# Substitutions in a minibinder against a DUF2958 protein

The target was a DUF2958 domain-containing protein from Bacteroidales.

Target sequence: MTLLTKQIISKFEKHPIHSQDGKGMDAEVLVKYFNPCGSGTWLITEAEREGDDWCLFGYCHIHEWEWGYLMLSELASLRLPFGLTIERDIYTTKKYVRDFLPQDE

Starting minibinder sequence: SLLAELLARGDSRLAPNGRAILIDVDGYVYVFLRDGRVFAMPAPQADRFFAASARILERIFEASRNNRRYRRANQ

All structures and changes in binding described here were computed predictions, not laboratory measurements.

## 1. Mutant R37K

R37K, in strand 3 of the binder, was predicted to be harmful relative to the starting design, the first template. Arg37 had formed a salt bridge with target Glu87, whereas the mutant could not be placed reliably on the target. Lysine kept the charge, so arginine's reach or its broad guanidinium group may have mattered.

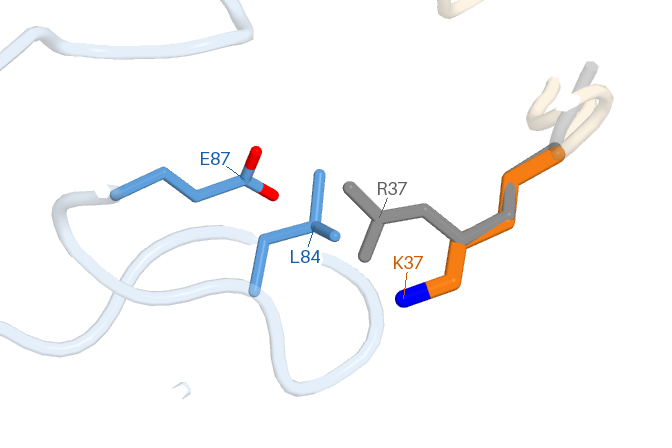
R37K, with the old side chain in gray, the new one in orange, and target Leu84 and Glu87 in blue. These views use one predicted model apiece and draw its polar contacts as dashes; the text counts only contacts that most of the models share.

## 2. Mutant R37H

Histidine at the same position, R37H, was also predicted to be harmful. Again no dependable model of the complex emerged. Histidine is short and mostly uncharged at neutral pH, which probably made it a poor partner for target Glu87. The template kept Arg37.

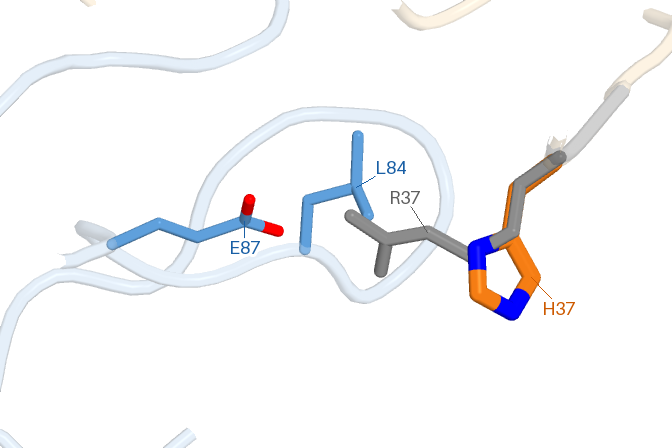
R37H near target Leu84 and Glu87, with the mutant laid onto the template's pose.

## 3. Mutant R19E

The charge reversal R19E, in a binder loop, was predicted to be very helpful. Arg19 had held a positive charge close to target Lys32. Glu19 instead formed a salt bridge with that lysine and rested against target Phe34. Nearby, binder Asn17 traded a hydrogen bond to the backbone of target Pro36 for bonds to the backbone of Gly38 and Gly40.

Turning repulsion into attraction was the likely source of the gain, even though binder Arg34 now lay near target Lys32. This mutant became the template.

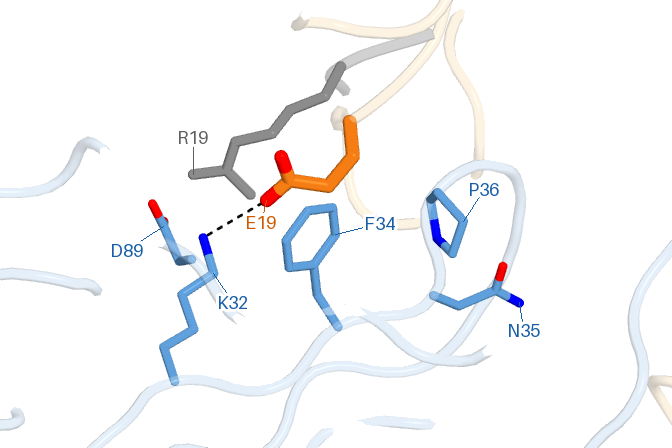
R19E with target Lys32, Phe34, Asn35, Pro36 and Asp89.

## 4. Mutant E58Q

E58Q, in binder helix 2, was predicted to be harmless but offered no advantage. Glu58 had made a hydrogen bond to target His63, which Gln58 only grazed. That bond apparently contributed little, perhaps because water could satisfy the same groups. The template was unchanged.

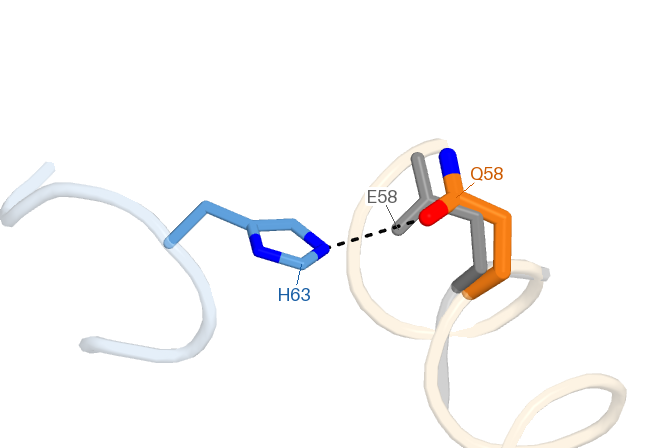
E58Q beside target His63.

## 5. Mutant Y70I

The prediction for Y70I, in the loop after binder helix 2, was a harmful one. Tyr70 had lain against target Tyr69, but isoleucine found no lasting partner. Binder Asn67 also lost contact with that tyrosine, and binder Ile56 with target Leu78, although binder Phe61 picked up target Cys60. A flat aromatic ring seemed to suit this surface better than a short, branched side chain, and Tyr70 stayed.

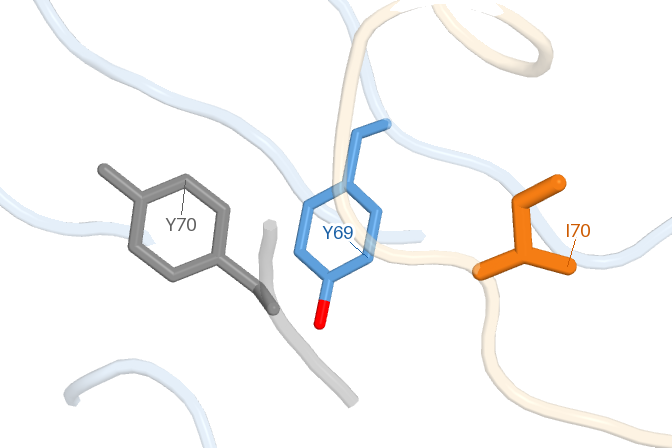
Y70I beside target Tyr69, with the old binder laid onto the new pose.

## 6. Mutant A20D

A20D, in binder strand 2, was predicted to be severely harmful and was dropped. Ala20 had only brushed target Pro36 and Cys37, yet with aspartate the binder had no convincing placement. A larger, charged group probably could not fit there without clashing or shedding water. A residue with little contact can still matter by being small.

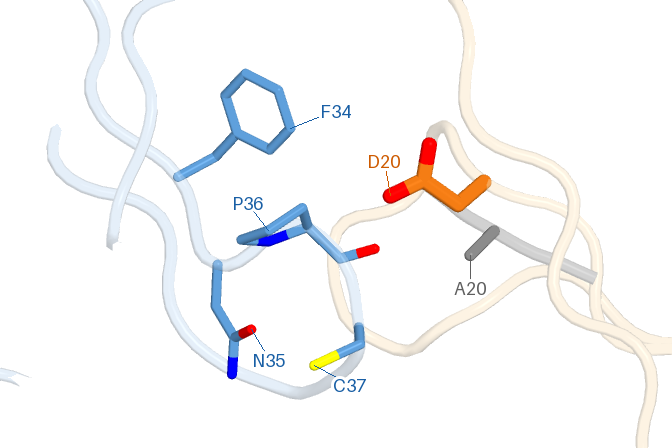
A20D with target Phe34, Asn35, Pro36 and Cys37.

## 7. Mutant E19D

Shortening the binder's loop glutamate through E19D was predicted to be harmful. Glu19 had paired with target Lys32 and leaned on Phe34, while Asp19 lost the salt bridge and scarcely reached the ring. Binder Asn17 also lost its bonds to the backbone of target Gly38 and Gly40. Negative charge alone appeared insufficient without the length to deliver it, and Glu19 was retained.

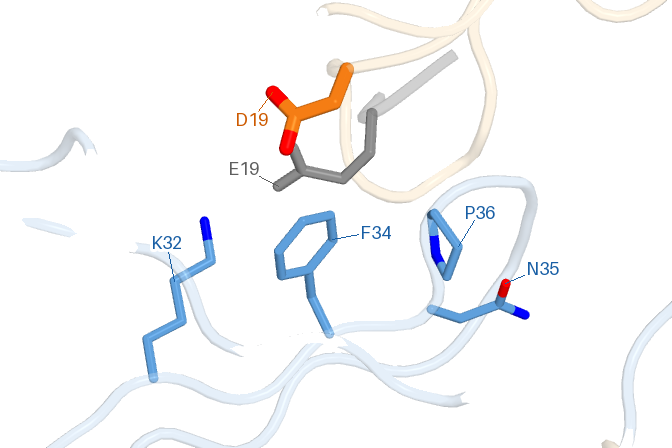
E19D with target Lys32, Phe34, Asn35 and Pro36.

## 8. Mutant E19M

E19M, at the same loop position, was predicted to be very harmful. The complex was too uncertain for new contacts to be assigned. Methionine had the length to cover target Phe34 but no charge to offer Lys32. Together with the arginine and aspartate variants, this suggested a need for both reach and negative charge, so glutamate stayed.

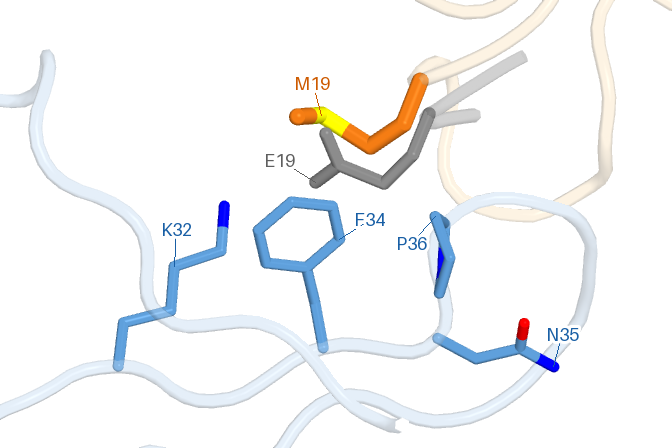
E19M with target Lys32, Phe34, Asn35 and Pro36.

## 9. Mutant N17L

A harmful effect was predicted for N17L, in the same binder loop. Asn17 had hydrogen-bonded to the backbone of target Asn35, Gly38 and Gly40. Leucine, similar in size but nonpolar, lay against target Thr41, His61 and Trp65 instead, and binder Asn67 lost touch with target Tyr69. The new packing apparently did not repay the lost hydrogen bonds. The template kept Asn17.

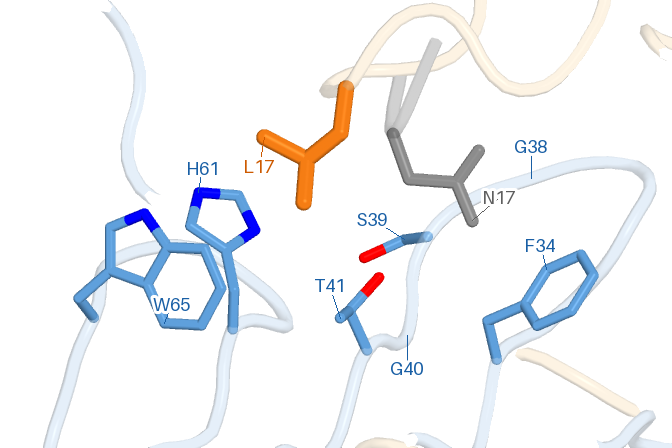
N17L with target Gly38, Gly40, Thr41, His61 and Trp65 among the residues drawn.

## 10. Mutant R71P

R71P, in the binder's C-terminal loop, was predicted to be roughly neutral and was not adopted. In this template Arg71 had only skimmed target His18 and Tyr69, and proline kept a faint contact with His18. Binder Leu57 lost its packing against target Ile62 at no evident cost. The arginine's light involvement may explain the tolerance.

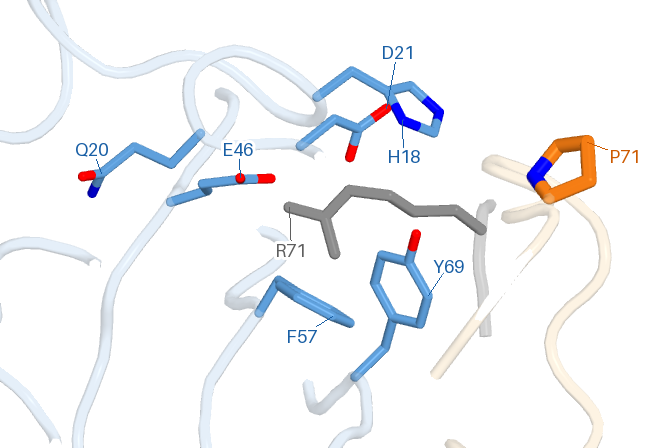
R71P with target His18, Gln20, Asp21, Glu46, Phe57 and Tyr69.

## 11. Mutant R34P

R34P, in the loop after binder strand 3, was predicted to be strongly harmful. Arg34 had formed a salt bridge with target Asp89 while sitting near the like charge of Lys32. The mutant gave no trustworthy complex, so contacts could not establish the cause. Proline restricts the backbone and removes its amide hydrogen, and it may have distorted the loop. The template stood.

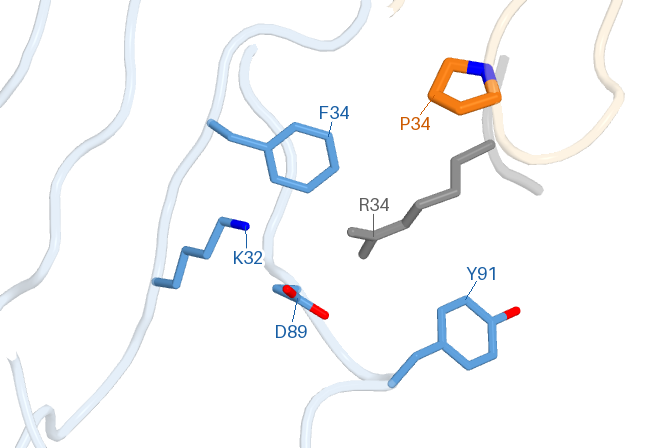
R34P with target Lys32, Phe34, Asp89 and Tyr91.

## 12. Mutant L33W

Enlarging a side chain in binder strand 3 with L33W was predicted to be harmful. Like leucine, tryptophan packed against target Pro36 and Leu84, and it added a hydrogen bond to the Pro36 backbone. However, binder Glu19 now lay near the like charge of target Asp89, and binder Asn17, Arg65 and Asn67 lost interactions with target Gly40, Glu66 and Tyr69, respectively. Despite some new packing elsewhere, the bulky ring may have shifted the binder unfavorably. Leu33 remained.

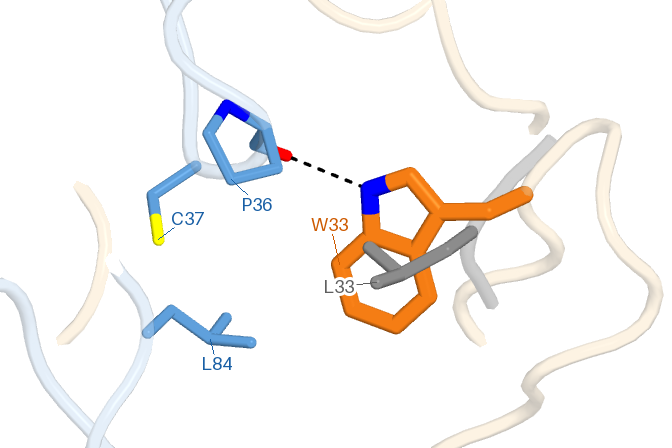
L33W with target Pro36, Cys37 and Leu84.

## 13. Mutant R65K

R65K, in binder helix 2, was predicted to be harmless, with no clear gain. Arg65 had both packed against target Glu66 and formed a salt bridge with it, and lysine kept only the bridge. Binder Phe61 gained contact with target Cys60, while binder Asn67 lost target Tyr69. Arginine's particular shape seemed dispensable here, and the template was left as it was.

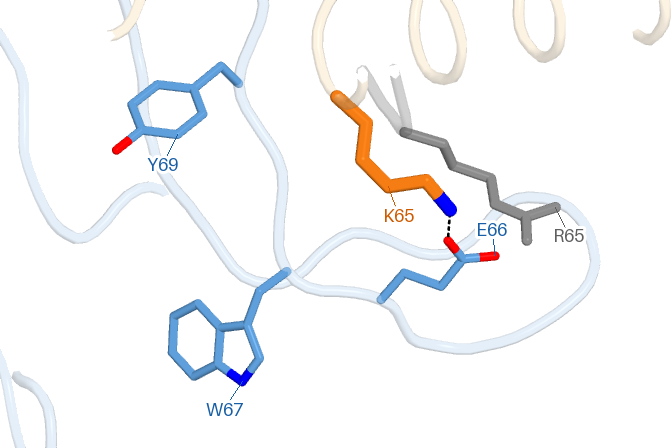
R65K with target Glu66, Trp67 and Tyr69.

## 14. Mutant F61R

F61R, one turn earlier in the helix, was predicted to be helpful. Phe61 had rested on target Ile62, His63 and Glu66. Arginine preserved the packing against Ile62 and His63 and added salt bridges to target Glu64 and Glu66, while binder Arg65 gave up its contacts with Glu66.

A long hydrocarbon stem ending in a positive charge plausibly suited this partly nonpolar, partly acidic patch better than a neutral ring. The mutant became the template, now carrying R19E and F61R.

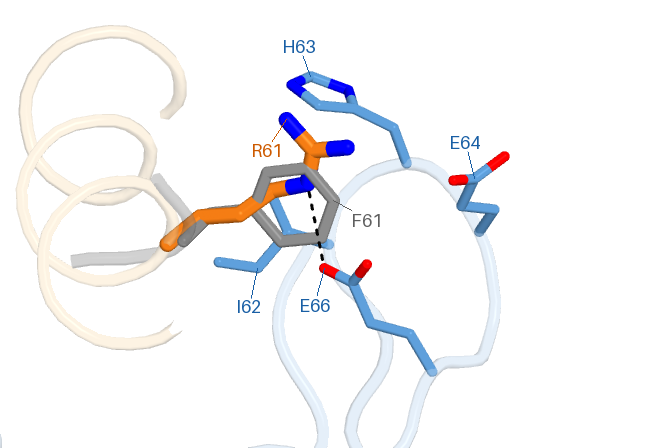
F61R with target Ile62, His63, Glu64 and Glu66.

## 15. Mutant I60R

At the neighboring helix position, I60R was predicted to be very harmful and was discarded. Both isoleucine and arginine packed against target Glu74 and Leu78, and no salt bridge appeared. Binder Glu58 lost its bond to target His63, and binder Leu33 gained contact with target Cys37. These modest changes did not explain so large an effect, although partial burial of an unpaired charge was one possibility.

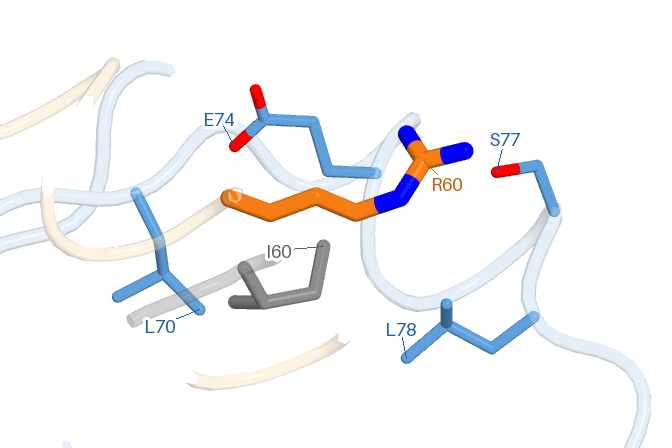
I60R with target Leu70, Glu74, Ser77 and Leu78.

## 16. Mutant F49E

F49E, earlier in binder helix 2, was predicted to be highly helpful. Phe49 had contacted target Cys37, Pro81 and Leu84. Glutamate stayed against Pro81 and made a hydrogen bond to the backbone of target Phe82. Binder Phe50, Ser53 and Arg65 gained packing against target Phe82, Leu80 and Glu66, respectively, while binder Leu57 lost target Ser39.

Even a hydrophobic loop has polar backbone groups, and satisfying one may have helped seat the helix. F49E joined the template.

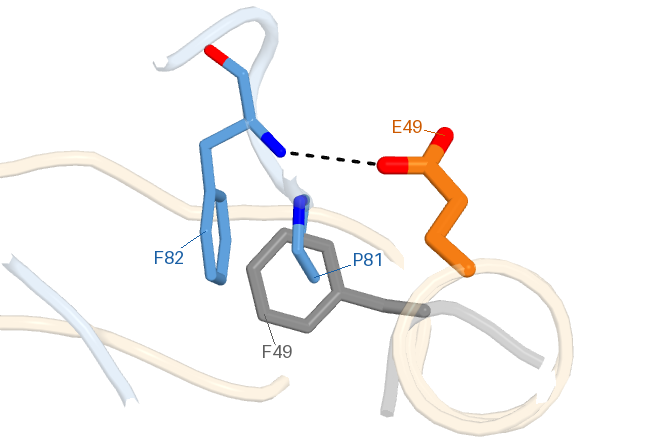
F49E beside target Pro81 and Phe82, with the old binder laid onto the new pose.

## 17. Mutant L57I

Little change was predicted for L57I, in the middle of binder helix 2. Leu57 had nestled against target Trp42, Ile62 and Leu78, and isoleucine kept all but Trp42. This hydrophobic patch seemed to accept either isomer. With nothing gained, the template kept leucine.

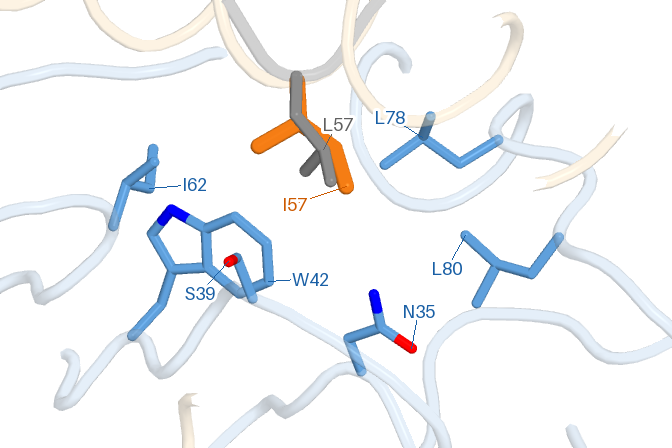
L57I with target Asn35, Ser39, Trp42, Ile62, Leu78 and Leu80.

## 18. Mutant R34A

The binder loop substitution R34A was predicted to be harmless, though no better, and was not carried forward. In this template Arg34 lay near target Lys32 without a salt bridge to Asp89, and alanine made no persistent contact. That the side chain could be trimmed so freely supported the idea that proline had acted through the backbone.

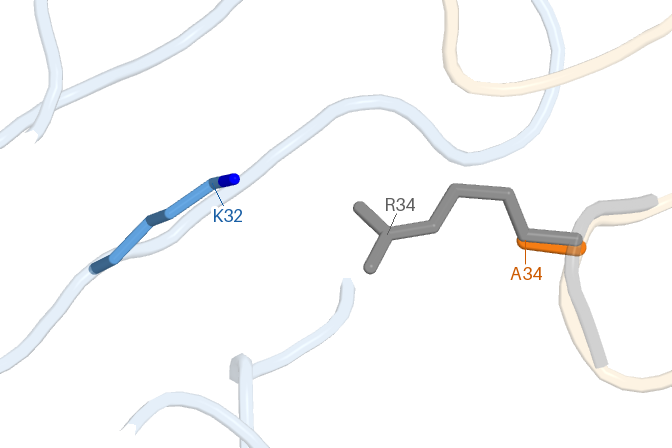
R34A beside target Lys32.

## 19. Mutant A73G

A73G, in the loop near the binder's C-terminus, was predicted to be essentially neutral. Ala73 had made only glancing contact with target Asp21, and glycine had no regular partner. The methyl group probably did little at this edge of the interface, and the template was unchanged.

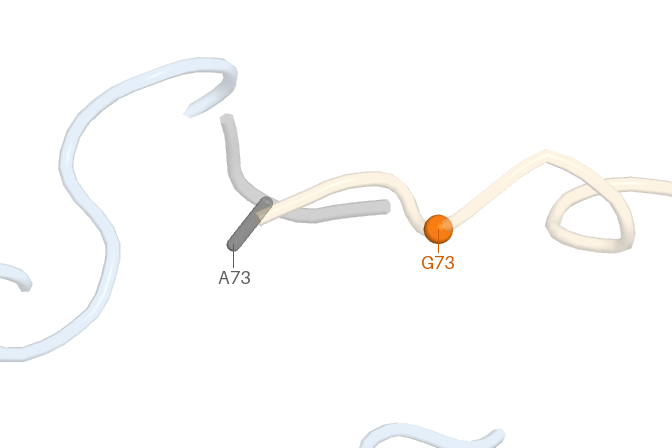
A73G, with the old binder laid onto the new pose and no target residue close enough to be drawn.

## The resulting design

The best design combined R19E, F49E and F61R. It was predicted to be far better than the start, and its interface was modelled with confidence.

Final sequence: SLLAELLARGDSRLAPNGEAILIDVDGYVYVFLRDGRVFAMPAPQADREFAASARILERIREASRNNRRYRRANQ

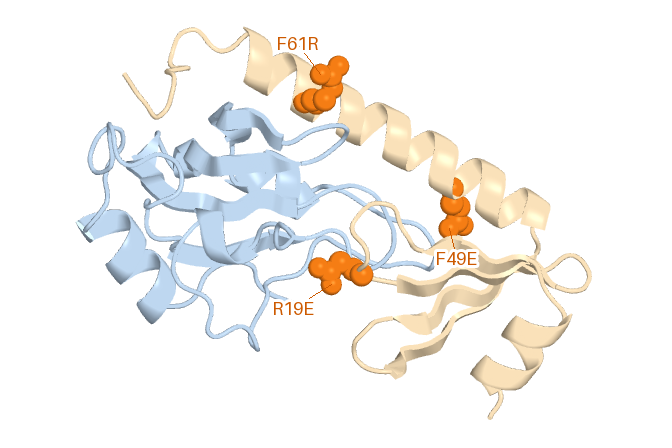
The whole final complex, with the target in pale blue, the binder in pale orange, and the side chains changed by R19E, F49E and F61R as orange spheres.

## What this target wants from a binder

The predictions favored charged side chains with the reach to meet their partners: binder Glu19 for target Lys32, binder Arg37 for target Glu87, and binder Arg61 for the acidic patch around target Glu66. They also favored polar groups that bonded to the target's backbone, with binder Asn17 at target Asn35, Gly38 and Gly40, and binder Glu49 at target Phe82.

For packing, they preferred leucine at binder position 33, isoleucine at 60, tyrosine at 70 and a small alanine at 20, with either leucine or isoleucine at 57. Binder Val31, Phe39, Met41 and Phe50 surrounded target Phe82, but their importance was untested. Positions 34, 58, 65, 71 and 73 each tolerated a substitution, although Arg71 was tested in an earlier template and had fuller contacts in the final model, including salt bridges to target Asp21 and Glu46.

The predictions disfavored a positive, neutral or shorter replacement for binder Glu19, lysine or histidine at 37, and leucine at 17. They also argued against aspartate at 20, arginine at 60, tryptophan at 33, isoleucine at 70 and proline at 34. New charges were favored where they found a specific partner on the target, whether an opposite charge or a backbone group.